Substitutions in a nanobody designed against a Pectinidae adipose-secreted signaling protein

Target sequence: MDPKENNGEHAHVHFEAEQVKAHDLEIQLKYVSEGRVEVHLGFLQMFHHYTVKFCIQDRLSEDIVADPSKNLYVHLKEYSPTEDGLGHNIEVEFHAIKEKLINETLTIKSSTDQTQTLDLLFMARVLGKGKGVPAIKNGIHCYKMDTEDDTDAHSDWQGF

Starting nanobody sequence: QVQLQESGGGLVQPGGSLRLSCTASESISNLVVMGWYRQISGKERELVARIKFVLGRIDYSDSVKGRFTITRDNTKNTVYLQMNSLKRGDTAVYYCNAKKYGGSSPKDIWGQGTQVTVSS

Folding the sequences together gives this model.
Amino acid sequence: MDPKENNGEHAHVHFEAEQVKAHDLEIQLKYVSEGRVEVHLGFLQMFHHYTVKFCIQDRLSEDIVADPSKNLYVHLKEYSPTEDGLGHNIEVEFHAIKEKLINETLTIKSSTDQTQTLDLLFMARVLGKGKGVPAIKNGIHCYKMDTEDDTDAHSDWQGF
Amino acid sequence: QVQLQESGGGLVQPGGSLRLSCTASESISNLVVMGWYRQISGKERELVARIKFVLGRIDYSDSVKGRFTITRDNTKNTVYLQMNSLKRGDTAVYYCNAKKYGGSSPKDIWGQGTQVTVSS
């Protein structure tokens, strides 16, 4: 039987999680400059892979392309125009593969004019094992967890 | 959570002027669109003017073009609506609106409204 996995039914712990949901559960955007938006993801768990859904306002064409080749942490998965026609709904995959403060840029461009670009700077704090269970923001969903199997313990990249 | 507070409404004669203010509880640089809607008694709420901060554009309804001017002051977290050459048909409750992005869809945030009455 899974202890603590049923925390949804443990009211004394849930009042704290409910309070967090009441205050700041939405992904926050900060428009730093015309071509640059910070996307604040808050705290995430190490060895988790997330889908991240959010909407932005932008000047890009309805069809967009992403620069896919340079980033280990974030990749554009899906997009659509927003209902108000002023921007895009965006879905990315975000890979929380290191315990650190992550600042990673995904550049998206108008498909019809590749000089029209927007940099999405994804900002997250990735918590290691045993650092607590973060309140995950609305729109962020874990779809895969890496095994914490010690078969990779002798790998150099495991020395976080 | 963003809150909006309007002020500046009141009673004015036709041809007169008023300036409405809308102050946001957080920096308006975090709000992507701000503007004014109005509800004339017995009618649906309609756009008056809005600033689209990211797009750098201002929209006015046709009925107010040339008479109303929307401006912003980032240091005071405030958006203003200067209303000149007021007509009796401008009588309405004026609502400040902001749009916030980041969630699953754009979210509208509304103030409580301020009454503007144009009457002799």
């Amino acid at each position: 039987m899974d202890p603590k996995e049923n925390n949804g039914e443990h009211a004394h712990v849930h009042f704290e999680a409910e309070q967090v949901k009441a205050h700041d559960l939405e992904i926050q955007l900060k428009y730093v400059s015309e071509g640059r938006v910070e996307v604040h993801l808050g705290f995430l768990q190490m060895f988790h892979h997330y889908t991240v859904k959010f909407c932005i306002q932008d000047r890009l064409s309805e069809d967009i392309v992403a620069d896919p080749s340079k980033n280990l942490y974030v990749h554009l998965k899906e997009y659509s125009p927003t209902e108000d026609g002023l921007g895009h709904n965006i879905e990315v995959e975000f890979h929380a593969i290191k315990e650190k403060l992550i600042n990673e840029t995904l550049t998206i461009k108008s498909s019809t004019d590749q000089t029209q670009t927007l940099d999405l700077l994804f900002m997250a704090r990735v918590l290691g094992k045993g650092k607590g269970v973060p309140a995950i923001k609305n729109g962020i969903h874990c779809y895969k967890m890496d095994t914490e199997d010690d078969t990779d313990a002798h790998s150099d990249w495991q020395g976080f | 959570q963003v809150q909006l507070q309007e002020s500046g409404g009141g009673l004015v004669q036709p041809g007169g002027s008023l300036r409405l203010s809308c102050t946001a509880s957080e920096s308006i640089s975090n709000l992507v669109v701000m503007g004014w809607y109005r509800q004339i008694s017995g009618k649906e709420r309609e756009l008056v003017a809005r600033i689209k901060f990211v797009l750098g554009r201002i929209d006015y309804s046709d009925s107010v073009k040339g008479r109303f001017t929307i401006t912003r002051d980032n240091t005071k977290n405030t958006v203003y609506l200067q209303m000149n050459s007021l007509k009796r048909g401008d009588t309405a409750v004026y609502y400040c609106n902001a749009k916030k992005y980041g969630g699953s869809s754009p979210k509208d945030i509304w103030g409580q409204g301020t009454q503007v009455t144009v009457s002799s």

The site on the target, adipose-secreted signaling protein from Pectinidae (possibly a single domain of it), comprised strand residues L29, Y31, K53 to Q57, G87 and N89, and loop residues E26, D58, R59, T82 and D84 to L86. All structures and binding outcomes here are computational predictions, not measurements. Numbering is sequential along each chain. Substitutions are always in the nanobody, and the baseline is the best design so far, initially the starting sequence.

Step 1 combined L55D in CDR2 with Y101Q in CDR3. L55 had packed against target Q57 and R59, while Y101 lay along target C55, I56 and Q57 and hydrogen-bonded to D84. The calculation strongly disfavored the pair. No reliable complex emerged, perhaps because both polar replacements gave up packing surface.

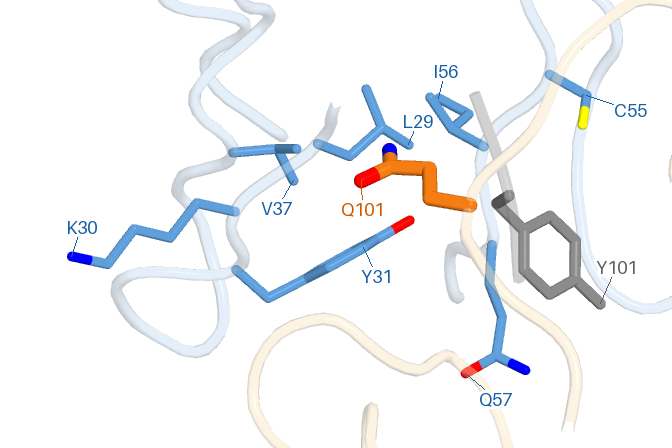
Y101Q overlaid on the baseline near target Y31, C55, I56 and Q57, with the old side chain gray, the new one orange and target residues blue. In every panel, a dashed line is a polar contact in that particular model; only those that persist from model to model count as bonds in the text.

Step 2 made G103A and S105H in CDR3. G103 had shared a main-chain hydrogen bond with target C55, which S105 only grazed. Binding was predicted to be greatly impaired, and the variant could not be placed confidently. Even a methyl group might cause crowding so close to a strand, although the histidine could also have been responsible.

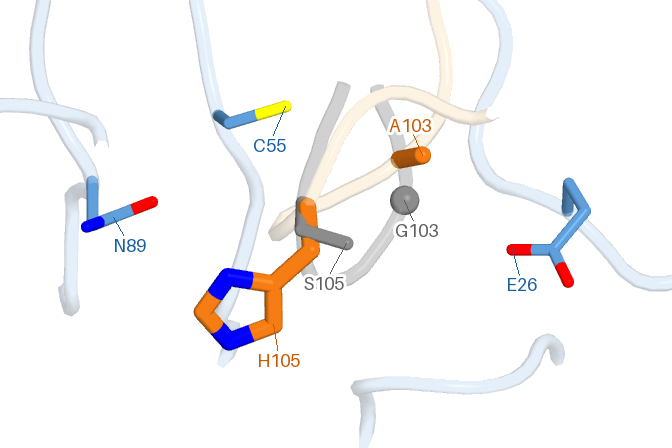
G103A and S105H overlaid on the baseline near target E26, C55 and N89.

In step 3, K100V replaced a CDR3 lysine hydrogen-bonded to target Q28, and G103S the glycine paired with target C55. The modelled interaction got weaker. The nanobody shifted, leaving V100 without a persistent partner, while S103 hydrogen-bonded to target E26 and the backbones of I27 and N138. These bonds apparently did not compensate for those lost.

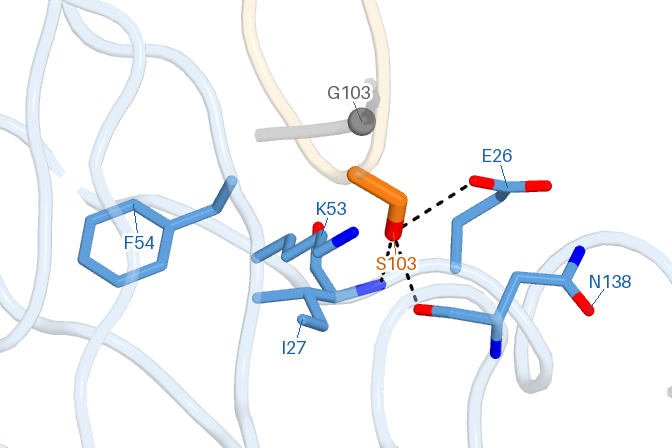
G103S with target E26, I27, F54 and N138.

Step 4 paired L55I, at the leucine against target Q57 and R59, with G103T, at the glycine bonded to target C55. The variant was expected to be a much weaker binder and had no dependable pose. Both new side chains branch next to the backbone, which may have hindered main-chain hydrogen bonding.

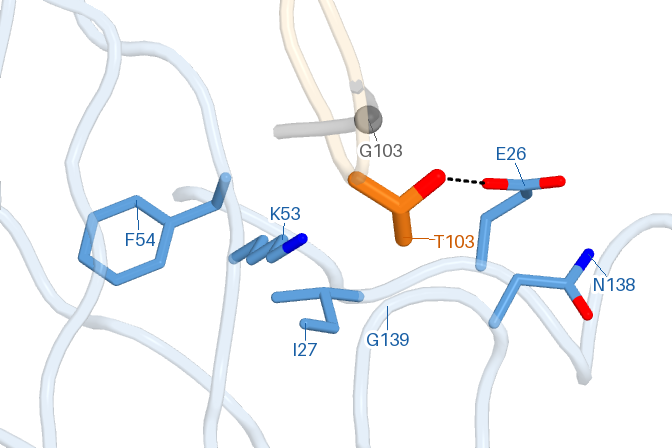
G103T with target E26, I27, F54 and N138.

Step 5 introduced G102V and S104A in CDR3. G102 had bonded backbone to backbone with target C55, and S104 had brushed target N89. The calculation favored this variant, which became the baseline. In a shifted pose, V102 packed against target E26 and A104 against target F54. In CDR1, N30 gained a hydrogen bond to the target Y31 backbone, L31 bonded through its backbone to target Q57, and V32 exchanged target Y31 for L86. Nanobody P106 left target C55 and T82. Added nonpolar packing plausibly helped, but neither substitution was tested alone.

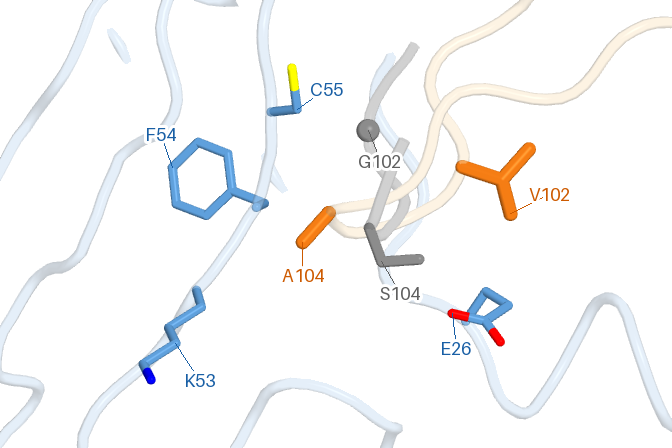
G102V and S104A with target E26, F54 and C55, the earlier nanobody overlaid on the new pose.

Step 6 tested R57I in CDR2 and S105P in CDR3, where neither original residue had lasting contact with the target. By the model, the variant was far less likely to bind, and its position was uncertain. Contacts did not explain this, though proline may have distorted the loop.

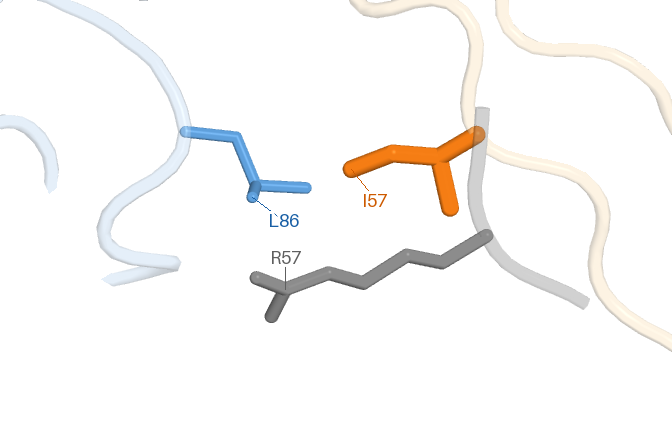
R57I near target L86.

Step 7 joined R57I, at that uncontacted arginine, to V32Y, at the valine resting on target Q57 and L86. The modelled interaction became much weaker, with no trustworthy pose. The larger tyrosine may not have fitted in these surroundings, but R57I was not ruled out.

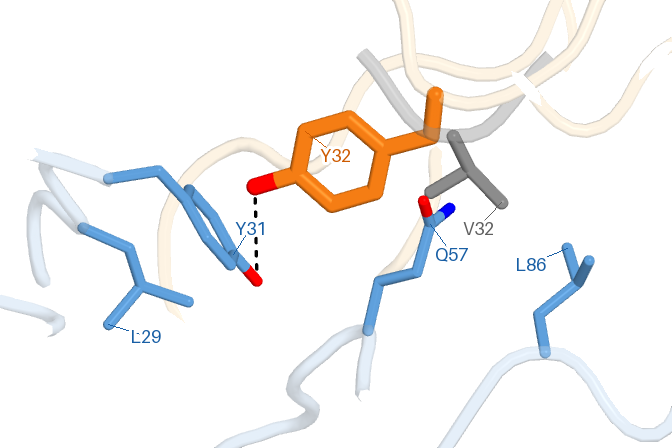
V32Y with target L29, Y31, Q57 and L86.

Step 8 again replaced the valine against target Q57 and L86 through V32Y, now with S105P at the uncontacted serine. This too was heavily disfavored by the calculation and gave no settled complex. Steps 6 to 8 had covered every pairing of three substitutions, so no single one explained all the losses.

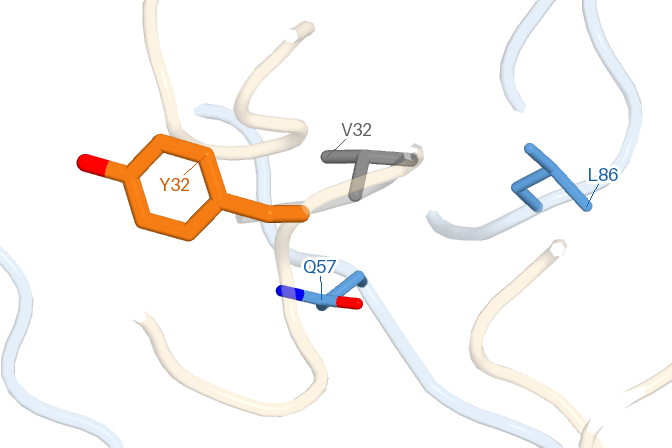
V32Y overlaid on the baseline near target Q57 and L86.

Step 9 applied G103V and A104W to residues that had bonded to target C55 and packed against target F54, respectively. A large impairment of binding was predicted. The nanobody moved, placing V103 against target N138 and G139, and W104 against K53, E78 and N89 to E91. Nanobody S105 reached target N89 and P106 regained T82, but the CDR1 contacts gained in step 5 disappeared. The added bulk probably displaced CDR3 from its pairing with target C55.

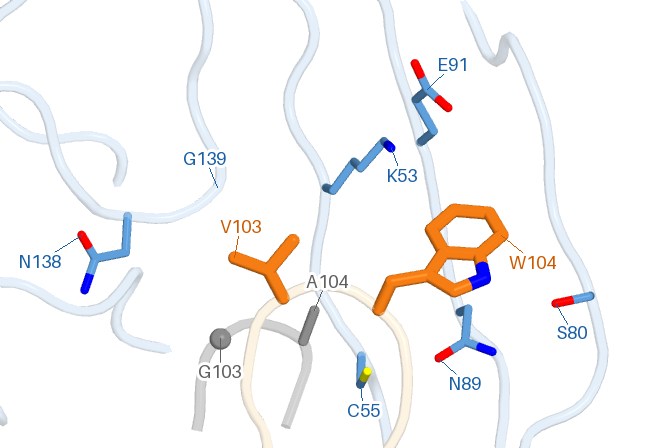
G103V and A104W with target K53, C55, N89, E91 and N138.

Step 10 altered CDR1 with N30H and V32T. N30 had hydrogen-bonded to and packed against target Y31, and V32 had contacted target Q57 and L86. A much weaker binder was expected, and no reliable pose was found. Histidine may have missed the asparagine's bond, or threonine's hydroxyl may have suited the target leucine poorly.

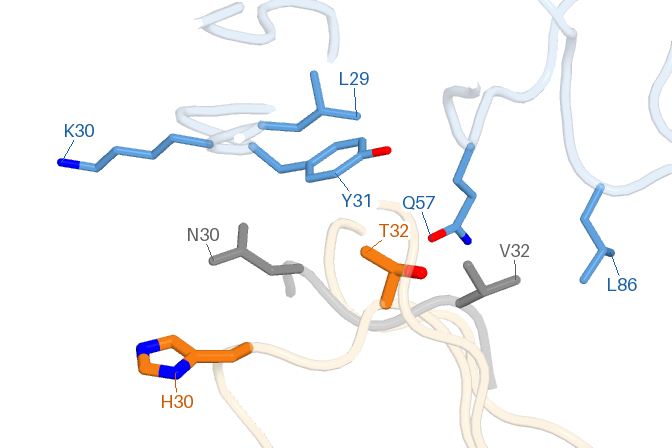
N30H and V32T with target Y31, Q57 and L86.

In step 11, L31F changed the residue whose backbone bonded to target Q57, and V102T the one packed against target E26. The model made binding far less likely and left the placement unresolved. Threonine nearly matches valine in shape, so its polarity or the phenylalanine's size were possible causes.

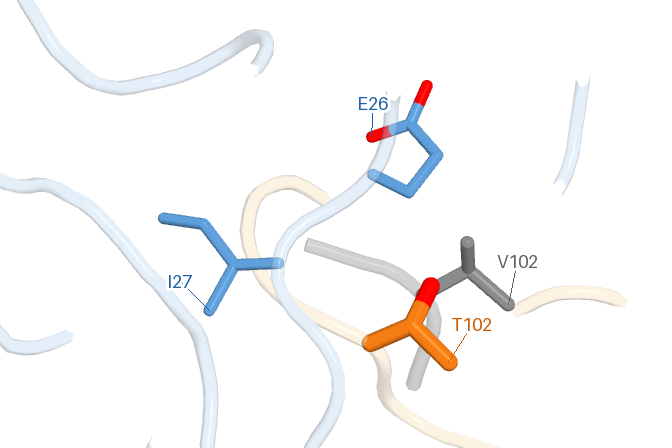
V102T overlaid on the baseline near target E26 and I27.

Step 12 combined S29T, at a CDR1 serine just touching target Y31 and Q57, with Y101E, at the tyrosine spanning target C55 to Q57 and bonded to D84. The calculation strongly disfavored them, yielding no credible complex. Glutamate lacked the ring's packing surface and may also have been repelled by target D84.

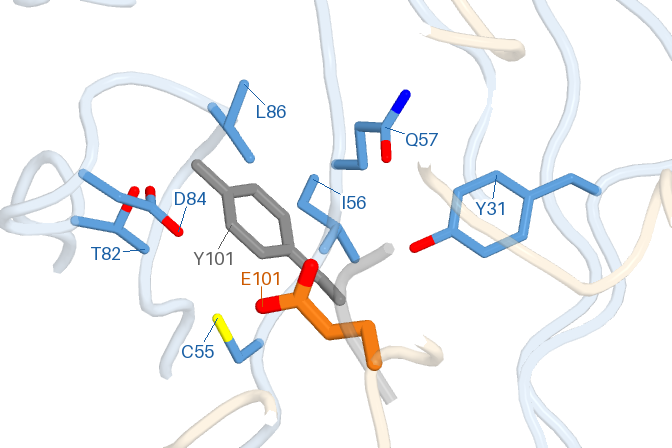
Y101E with target C55, I56, Q57 and D84.

Step 13 made L55E, where the leucine now rested on target L86, and Y101F, which kept the ring that had lain along target C55 to Q57 but removed the hydroxyl available to D84. The modelled interaction weakened sharply, and the pose was uncertain. Either a missing hydrogen bond or a charge beside a nonpolar residue could have accounted for it.

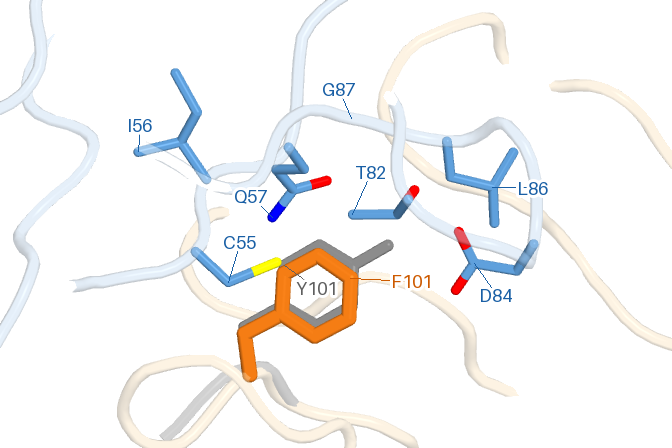
Y101F overlaid on the baseline near target C55, Q57, T82 and D84.

Step 14 introduced V54H and G103M. V54, in CDR2, had packed along target Q57 to R59 and bonded through its backbone to R59, while G103 paired with target C55. The pair was predicted to impair binding severely, and no dependable arrangement emerged. Both residues had approached the target with their main chains, probably leaving little room for enlargement in this pose.

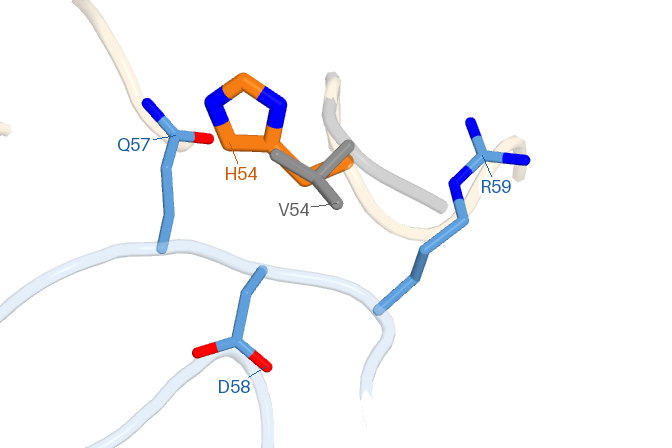
V54H overlaid on the baseline near target Q57, D58 and R59.

Step 15 changed the same valine beside target Q57 to R59 and glycine beside target C55, using V54E and G103Y. The variant was expected to bind far more weakly and could not be positioned reliably. Glutamate might have attracted target R59, but it also neighbored D58, and tyrosine may have obstructed the strand pairing.

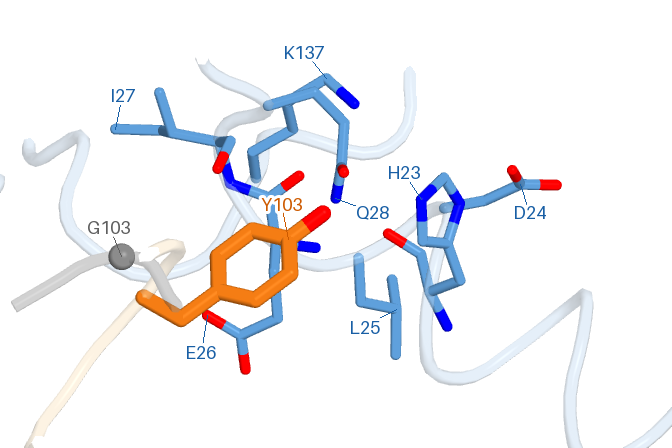
G103Y overlaid on the baseline near target L25, E26, I27 and K137.

Step 16 coupled V54H, at the valine along target Q57 to R59, with K99N, at a CDR3 lysine salt-bridged to target D84. Binding was again much less likely by the model, with no well-defined complex. Short, neutral asparagine could not preserve the salt bridge, though its effect was inseparable from the histidine's.

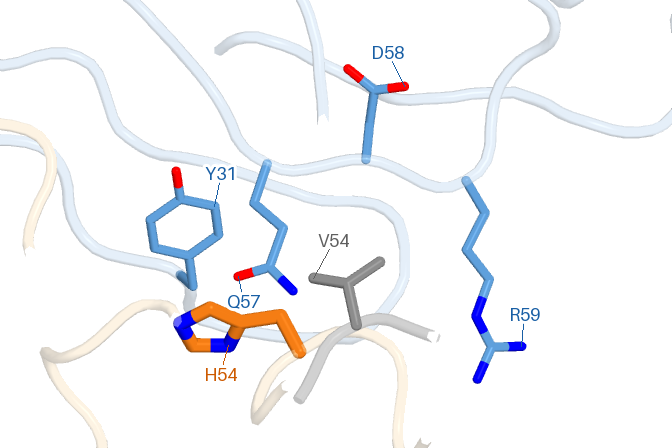
V54H with target Y31, Q57, D58 and R59.

Step 17 combined V32Y, at the valine against target Q57 and L86, with K52S, at a CDR2 lysine that only skimmed target L86. The modelled interaction got much stronger, and the variant became the baseline. The pose shifted, with S52 hydrogen-bonding to target Q57 and Y32 touching it only lightly. Nanobody L31 gained packing on target Y31, V33 on target L86, and R50 a hydrogen bond to the target D84 backbone. N30 lost its bond to target Y31, and V54 lost its D58 contact and R59 bond. Since V32Y had been disfavored with other partners, shortening the lysine may have permitted a fit that accommodated tyrosine, but K52S was never tested alone.

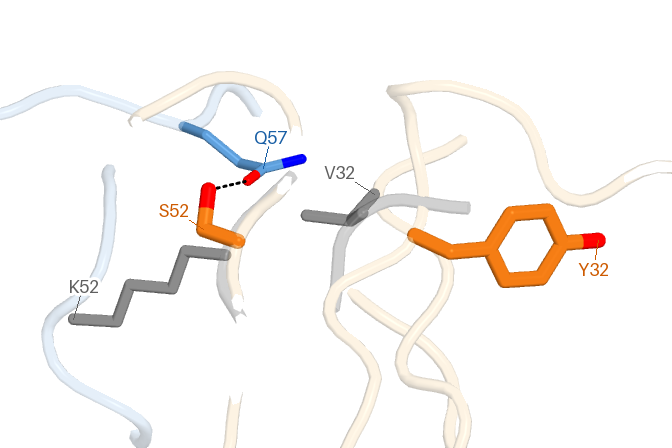
V32Y and K52S with target Q57, the earlier nanobody overlaid on the new pose.

The step 17 design was the best overall, carrying V32Y, K52S, G102V and S104A. It was expected to be a far stronger binder than the starting nanobody, and its interface was predicted with confidence.

Final nanobody sequence: QVQLQESGGGLVQPGGSLRLSCTASESISNLYVMGWYRQISGKERELVARISFVLGRIDYSDSVKGRFTITRDNTKNTVYLQMNSLKRGDTAVYYCNAKKYVGASPKDIWGQGTQVTVSS

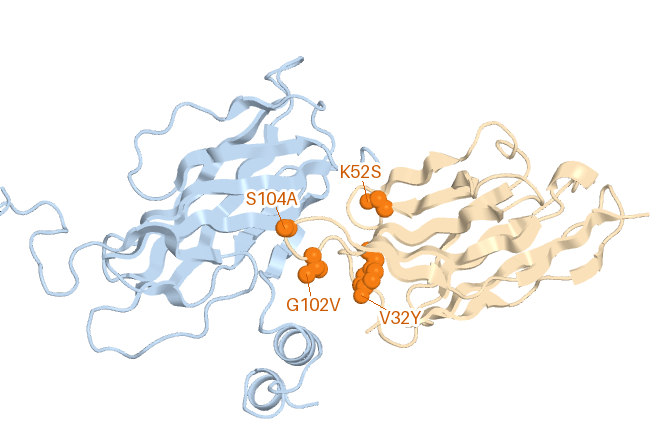
The final complex, with the target pale blue, the nanobody pale orange and side chains differing from the start as orange spheres.

Taken together, the predictions favored a CDR3 held against the target's C55 strand. This involved glycine at nanobody position 103 for backbone pairing, tyrosine at 101 to cover target C55 to Q57 and hydrogen-bond to T82 and D84, and lysine at 99 beside target D84. Nonpolar V102 and P106 added packing on either side. Around target Q57, the favored design had a small hydrogen-bonding serine at 52, introduced with tyrosine at 32, and aliphatic L31, V33, V54 and L55 covering target Y31, Q57 to R59 and L86. Its R50 and R57 lay against the target's D84 to L86 loop.

The calculations argued against every side chain tried at nanobody position 103, replacement of Y101, acidic residues at 54 or 55, histidine at 54, and the R57I and S105P substitutions. Because every step changed two residues, these preferences belong to the combinations tested, and a substitution disfavored with one partner may be accommodated with another.